Side-chain replacements in an antibody Fv against an archaeal PH domain-containing protein

The target is a PH domain-containing protein from Archaea, or possibly one domain of it: MKFTLTKKDIFALNQKIKEHTCFRNEQSLDFALSYARRTENWIKALAYAVRAINLDHVFEDGNKRTTALLIKSYIEYEGYEAYKDKVVKLVADIATNRIKSIKRIEEKIKNVIK

The starting Fv has a heavy chain (HC) and a light chain (LC), each numbered sequentially: VH: EVQLVQSGAEVKKPGSSVKVSCKASGGSFSGSIISWVRQAPGQGLEWMGAIFPKIDRENYAQKFQGRVTITADESTSTAYMELSSLRSEDTAVYYCARADYFYSDPDYWGQGTLVTVSS VL: NFMLTQPHSVSESPGKTVTISCTRSSGRSLSNNLQWYQQRPGSAPTTVIYEGDKRASGVPDRFSGSIDSSSNSASLTISGLKTEDEADYYCQSLFPLFLLGVFGGGTKLTVL

Here is the predicted structure of the unmutated complex.
Amino acid sequence: MKFTLTKKDIFALNQKIKEHTCFRNEQSLDFALSYARRTENWIKALAYAVRAINLDHVFEDGNKRTTALLIKSYIEYEGYEAYKDKVVKLVADIATNRIKSIKRIEEKIKNVIK
Amino acid sequence: EVQLVQSGAEVKKPGSSVKVSCKASGGSFSGSIISWVRQAPGQGLEWMGAIFPKIDRENYAQKFQGRVTITADESTSTAYMELSSLRSEDTAVYYCARADYFYSDPDYWGQGTLVTVSS
Amino acid sequence: NFMLTQPHSVSESPGKTVTISCTRSSGRSLSNNLQWYQQRPGSAPTTVIYEGDKRASGVPDRFSGSIDSSSNSASLTISGLKTEDEADYYCQSLFPLFLLGVFGGGTKLTVL
Repeated sequence: MKFTLTKKDIFALNQKIKEHTCFRNEQSLDFALSYARRTENWIKALAYAVRAINLDHVFEDGNKRTTALLIKSYIEYEGYEAYKDKVVKLVADIATNRIKSIKRIEEKIKNVIK
Repeated sequence: EVQLVQSGAEVKKPGSSVKVSCKASGGSFSGSIISWVRQAPGQGLEWMGAIFPKIDRENYAQKFQGRVTITADESTSTAYMELSSLRSEDTAVYYCARADYFYSDPDYWGQGTLVTVSS
Repeated sequence: NFMLTQPHSVSESPGKTVTISCTRSSGRSLSNNLQWYQQRPGSAPTTVIYEGDKRASGVPDRFSGSIDSSSNSASLTISGLKTEDEADYYCQSLFPLFLLGVFGGGTKLTVL
């Protein structure tokens, strides 16, 4: 199984960004992680988490910054480098245009990899 | 300044367990990742696992899964590593190391704890 | 899985420069979250370099770290070698989000 991040791991990332935040929509993250664990494609797995955090407002605060750090951290773990400015733009684009398609989110994630 | 002080050396029999403590002072204990690393005589450093005390989240190297338990007590700023079903090849110096979650500071290491497993 | 490869040993004369490599398996890039530790016999490791190229407090500026994405490797460079630099050196990649650390096999530096 390739996707090993838990809800606790993502919560910890958000807390480092916003010390006193909490879950707003924990169930959306639970659902996204269940689908992320079913695929061997790490970019697709990441796209499920990105969609949930960024569109469903999983946290009370810091959803966009948490999403950006998650993308960057996962790309680096897999052995690649990310364009920092493109990651920020990707997170904004998904939210502004309400991009729900996992396939489209995957394509955007691929485009931030150097 | 961050300091990590570990419990003293232990001599153990095969099949028993050992629990090593690592008391942190300075810096934020709960916001740190505490790793456990061992080194057998004449060998390199071997990562065993880590804990993030703030959320009581841990991870273990597959080699030690099922034998190692890493815990933390925030009230005393102390992390613990317990290794069970000891064998002679578990004879090593056991280190704790503290890292910042975002890795913005250098790591700090405890002095090490020698665990000898002999019959 | 993920492995870091280091030369088993390197040697060089006092006053000279040595470079110790650390290479990620599978030809994949190393992230900047990479540390170098120095360990003298009988002592705990100490941090020399963190985040790929940052010196820890008290480390002489003759120690430097770099990451070369084109060769998928990290390097620790020690210039003006002194006999006190004789030690074992380890690289480590750290992935805090995954609570995962990976060590290289270590390099014994001998100063002749």

All structures and effects on binding described here come from computational prediction, not from laboratory measurement.

When LC serine 29 to aspartate is introduced into the starting design, the first parent, predicted binding is greatly weakened. Ser29 forms a backbone hydrogen bond with target Gly79, whereas the variant cannot be placed reliably. The new carboxylate may be repelled by nearby target Glu78 and Glu81.

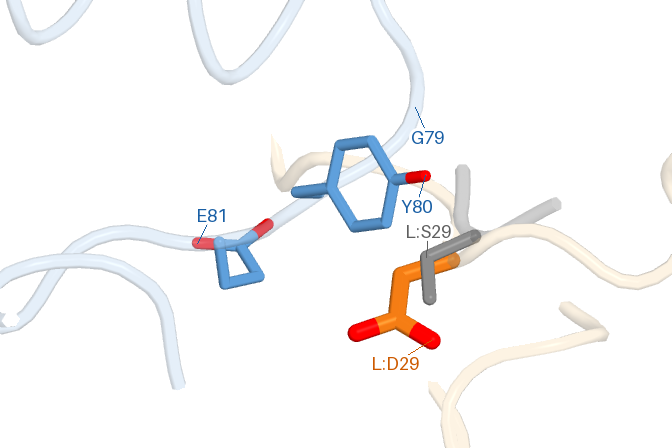
LC serine 29 to aspartate beside target Gly79, Tyr80 and Glu81, with the old side chain gray, the new one orange and target residues blue. Throughout, dashed lines are the polar contacts of just the one model drawn; the discussion ignores those that don't recur across predictions.

With LC phenylalanine 98 to methionine, the computed affinity falls. Both side chains lie against target Leu5, Tyr74 and Tyr77, although LC Leu100 loses its contact with Tyr77. A rigid ring probably fills this aromatic patch better than a flexible thioether.

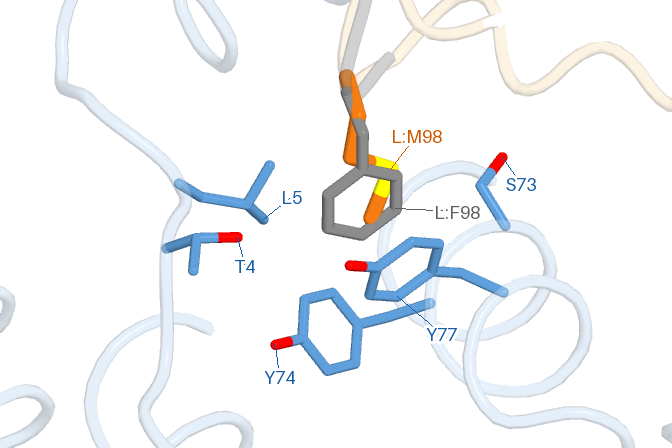
LC phenylalanine 98 to methionine among target Leu5, Tyr74 and Tyr77.

Modelled binding strength for the HC tyrosine 101 to threonine variant is far lower than for the parent. Tyr101, in CDR-H3, rests against target Lys16, and with threonine no dependable binding mode emerges. The short side chain presumably covers too little of the lysine's aliphatic stem.

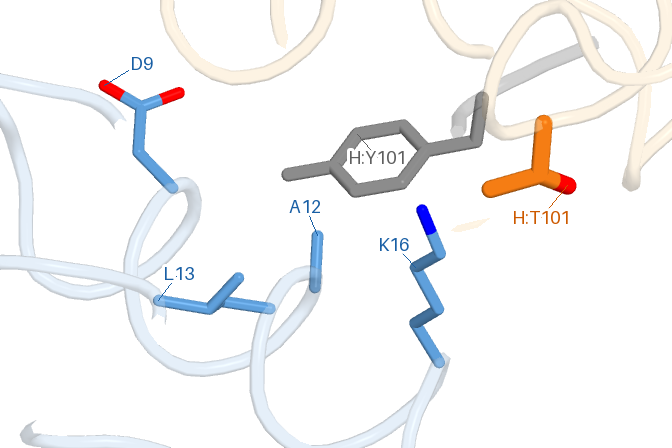
HC tyrosine 101 to threonine near target Ala12, Leu13 and Lys16.

If LC phenylalanine 95 to glutamate is introduced, the prediction is severe impairment. Phe95 contacts target Tyr77, while the variant's position on the target is uncertain. Burying a charge against the tyrosine ring is likely to be costly.

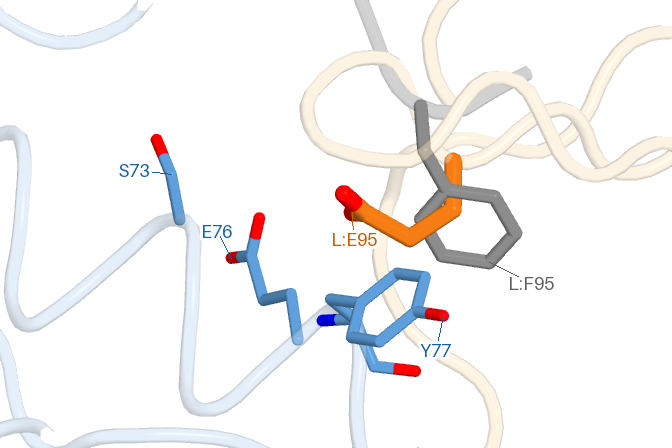
LC phenylalanine 95 to glutamate beside target Ser73, Glu76 and Tyr77.

Applied to the parent, LC serine 31 to glycine is predicted to be roughly neutral for binding. The serine's contact with target Glu76 disappears, which suggests that it contributes little. The starting design remains the parent.

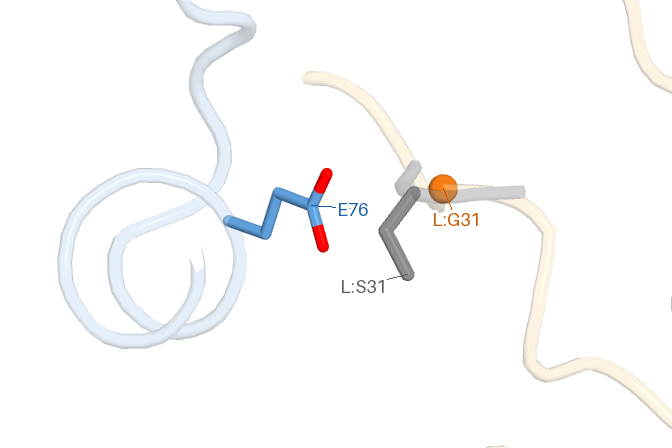
LC serine 31 to glycine next to target Glu76.

When LC proline 96 to phenylalanine is introduced, modelled binding improves. Proline has no persistent target contact, but the new CDR-L3 ring reaches target Lys16. HC Lys54 gains hydrogen bonds to target Gln15 and the Glu19 backbone, and HC Tyr101 gains one to the target Ala12 backbone, while some contacts with target Thr6 and Asp9 are lost. Added nonpolar cover for the helix carrying Lys16 may account for the benefit. This variant becomes the parent.

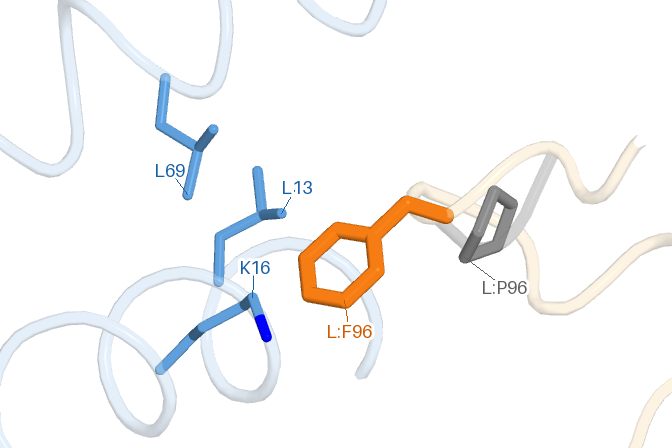
LC proline 96 to phenylalanine near target Leu13, Lys16 and Leu69.

With HC tyrosine 101 to phenylalanine and LC serine 29 to isoleucine together, the predicted affinity rises. Phe101 gives up the hydrogen bond to target Ala12 but still lies against Ala12 and Lys16, and its backbone still bonds to Lys16. Ile29 loses the bond to target Gly79 and finds no lasting partner. The Fv shifts, bringing HC Ile55 and Arg57 against target Asp9 and letting Arg57 bond to the target Thr4 backbone. This comparison cannot separate the two replacements, and both are carried forward.

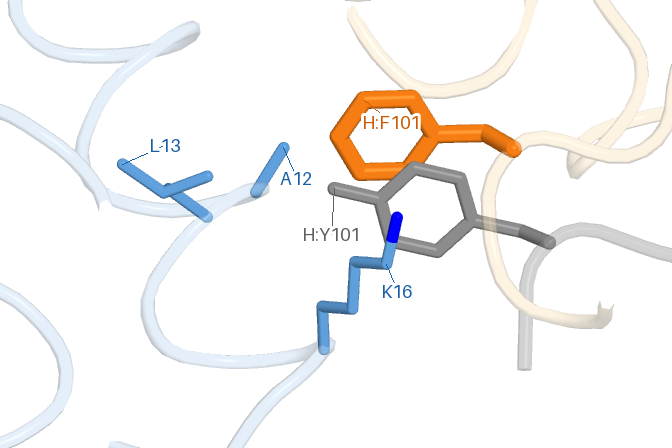
HC tyrosine 101 to phenylalanine beside target Ala12, Leu13 and Lys16.

Computed binding strength for the HC tyrosine 103 to glycine variant is lower than for the parent. Neither residue consistently touches the target, yet HC contacts rearrange, with hydrogen bonds to target Gln15 and Thr4 lost and one to Lys16 gained. Glycine may loosen CDR-H3 and so act indirectly.

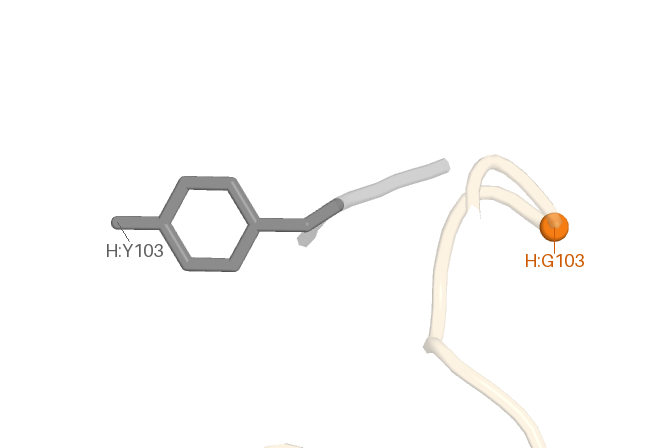
HC tyrosine 103 to glycine, with the parent overlaid on the new pose and no target residue close enough to draw.

If LC isoleucine 29 is returned to serine, the expected result is a large loss of binding. Ser29 recovers its backbone bond to target Gly79 and touches Tyr80, but LC Arg28 loses those same contacts. Isoleucine therefore matters in this parent despite having no stable contact, perhaps because it sets the shape of CDR-L1.

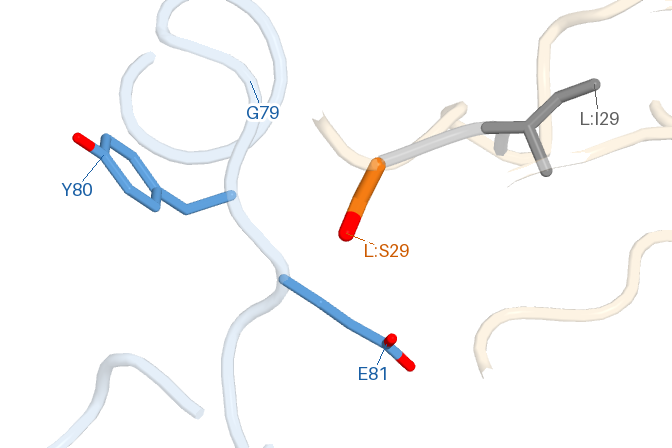
LC isoleucine 29 to serine near target Gly79, Tyr80 and Glu81.

Applied together, HC phenylalanine 101 to tryptophan and LC asparagine 32 to serine strongly disfavor predicted binding. Trp101 keeps the contacts with target Lys16 but not Ala12, and Ser32 only grazes target Glu76, to which asparagine forms a hydrogen bond. HC Arg57 also loses contacts with target Thr4 and Asp9. The indole may be too bulky here, though its effect is not isolated.

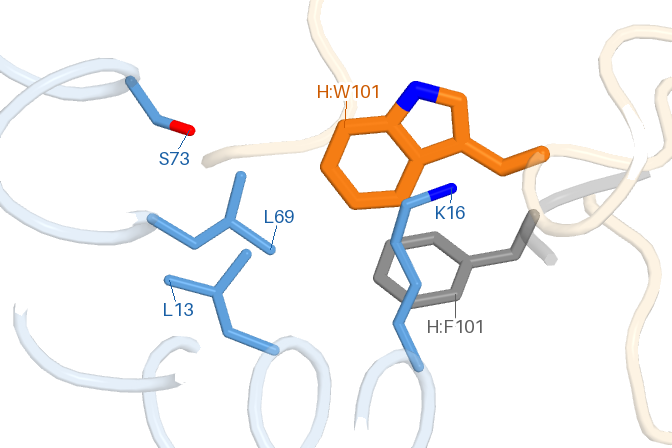
HC phenylalanine 101 to tryptophan near target Leu13, Lys16, Leu69 and Ser73, with the parent overlaid on the new pose.

When LC isoleucine 29 to serine and LC asparagine 32 to serine are combined, computed binding is weakened. Ser29 again takes over target Gly79 and Tyr80 from LC Arg28, and Ser32 trades the bond to target Glu76 for a marginal contact with Lys72. The loss is smaller than with Ser29 alone, possibly because LC Ser69 now bonds to target Glu81 and LC Phe95 meets Glu76. Serine at LC 32 thus does not appear harmful in every setting.

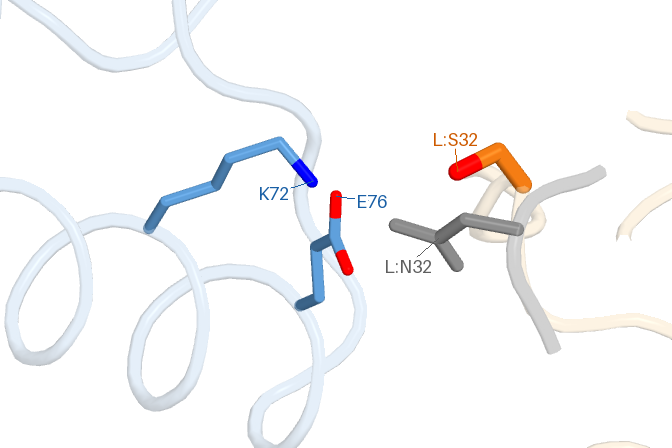
LC asparagine 32 to serine beside target Lys72 and Glu76.

With LC leucine 97 to valine and LC phenylalanine 98 to arginine, the modelled affinity falls sharply. In the parent, Leu97 covers target Leu5, Asp9 and Leu13, and Phe98 covers target Leu5, Ser73, Tyr74 and Tyr77. The variant adopts no well-defined pose. Shortening one side chain and charging the other probably disrupts this largely hydrophobic cluster, but their shares are unknown.

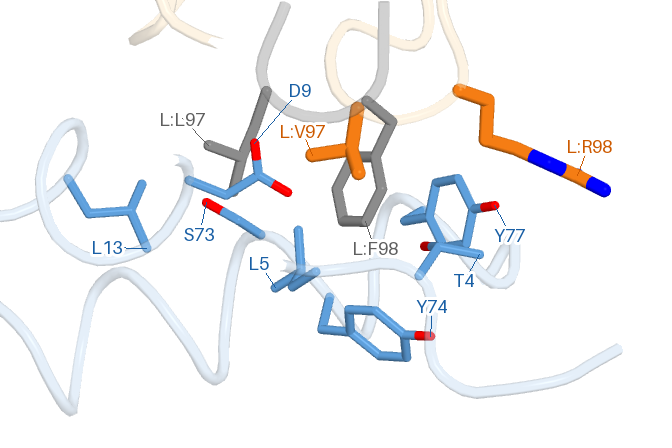
LC leucine 97 to valine and phenylalanine 98 to arginine among target Leu5, Asp9, Leu13, Tyr74 and Tyr77.

Predicted binding strength for the LC glycine 101 to alanine variant is higher than for the parent. Neither residue holds a target contact. Elsewhere, HC Phe101 reaches target Leu13, the HC Phe102 backbone bonds to target Lys16, and LC Leu30 meets target Glu81, which loses its salt bridge with LC Arg28. Alanine may steady CDR-L3 by restricting its backbone. This variant becomes the parent.

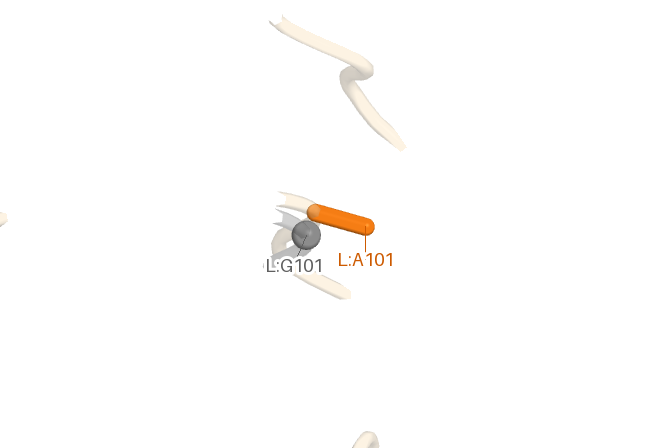
LC glycine 101 to alanine, with no target residue close enough to draw.

If LC phenylalanine 96 to glutamate and LC leucine 97 to asparagine are introduced, binding is expected to be severely impaired. The original pair spans target Leu5, Asp9, Leu13 and Lys16, and the variant yields no trustworthy complex. Polar groups seem poorly suited to the target's leucines, although neither replacement can be blamed alone.

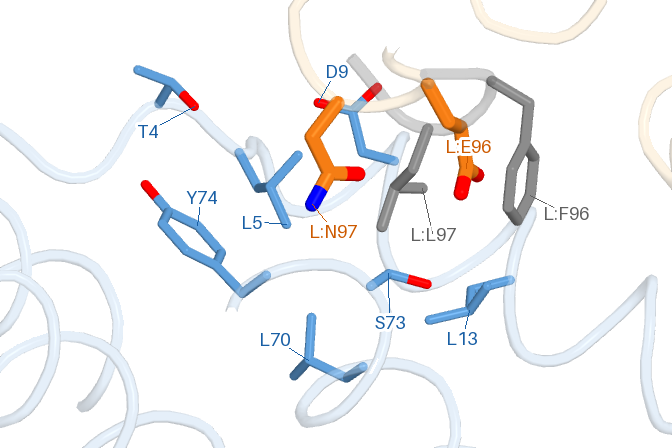
LC phenylalanine 96 to glutamate and leucine 97 to asparagine near target Leu5, Asp9 and Leu13, with the variant overlaid on the parent's pose.

Applied to the parent, HC phenylalanine 101 to threonine disfavors modelled binding. The backbone bond to target Lys16 survives, but packing against target Ala12, Leu13 and Lys16 is lost. As with the earlier threonine here, the side chain appears too small to cover the helix.

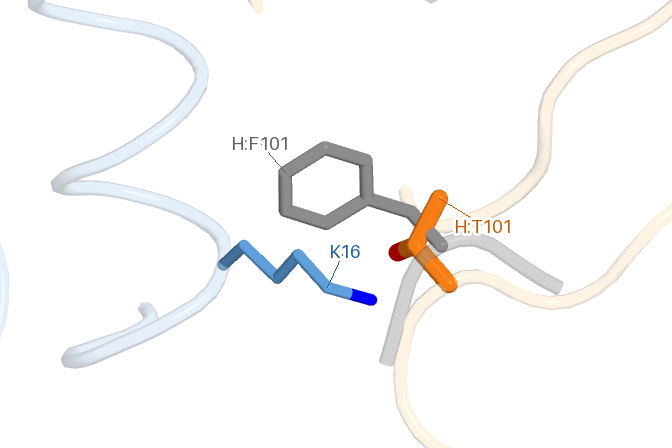
HC phenylalanine 101 to threonine beside target Lys16, with the parent overlaid on the new pose.

The best design carries HC Phe101 with LC Ile29, Phe96 and Ala101. Its interface is modelled with confidence, and its predicted binding is far better than that of the starting Fv. Its sequence is: VH: EVQLVQSGAEVKKPGSSVKVSCKASGGSFSGSIISWVRQAPGQGLEWMGAIFPKIDRENYAQKFQGRVTITADESTSTAYMELSSLRSEDTAVYYCARADFFYSDPDYWGQGTLVTVSS VL: NFMLTQPHSVSESPGKTVTISCTRSSGRILSNNLQWYQQRPGSAPTTVIYEGDKRASGVPDRFSGSIDSSSNSASLTISGLKTEDEADYYCQSLFFLFLLAVFGGGTKLTVL

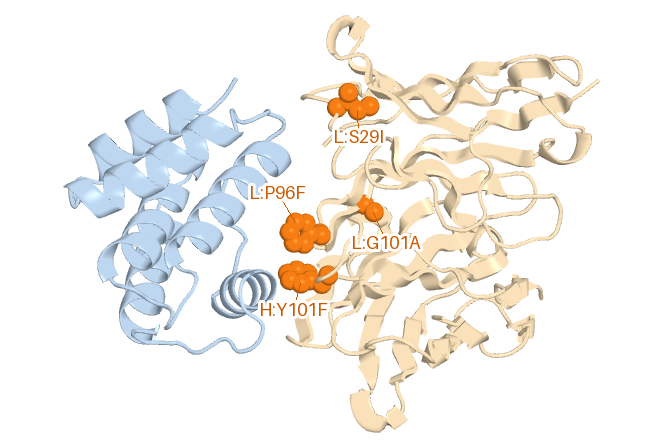
The final complex, with the target pale blue, the binder pale orange and side chains that differ from the start as orange spheres.

The predictions favor a binder that lays nonpolar side chains across two target helices. In CDR-L3, they favor Phe95 against target Glu76 and Tyr77, Phe96 against target Leu13 and Lys16, Leu97 against target Leu5, Asp9 and Leu13, and a ring rather than methionine at position 98 against target Leu5, Tyr74 and Tyr77. HC 101 is best served by a ring of phenylalanine's size over target Ala12, Leu13 and Lys16. Polar contacts surround this core, including the untested salt bridge from HC Arg57 to target Asp9. LC Ile29 and Ala101 are favored without steady target contacts, probably through loop shape.

The predictions disfavor charged or polar residues across LC 95 to 98, aspartate or serine at LC 29, threonine and possibly tryptophan at HC 101, and glycine at HC 103.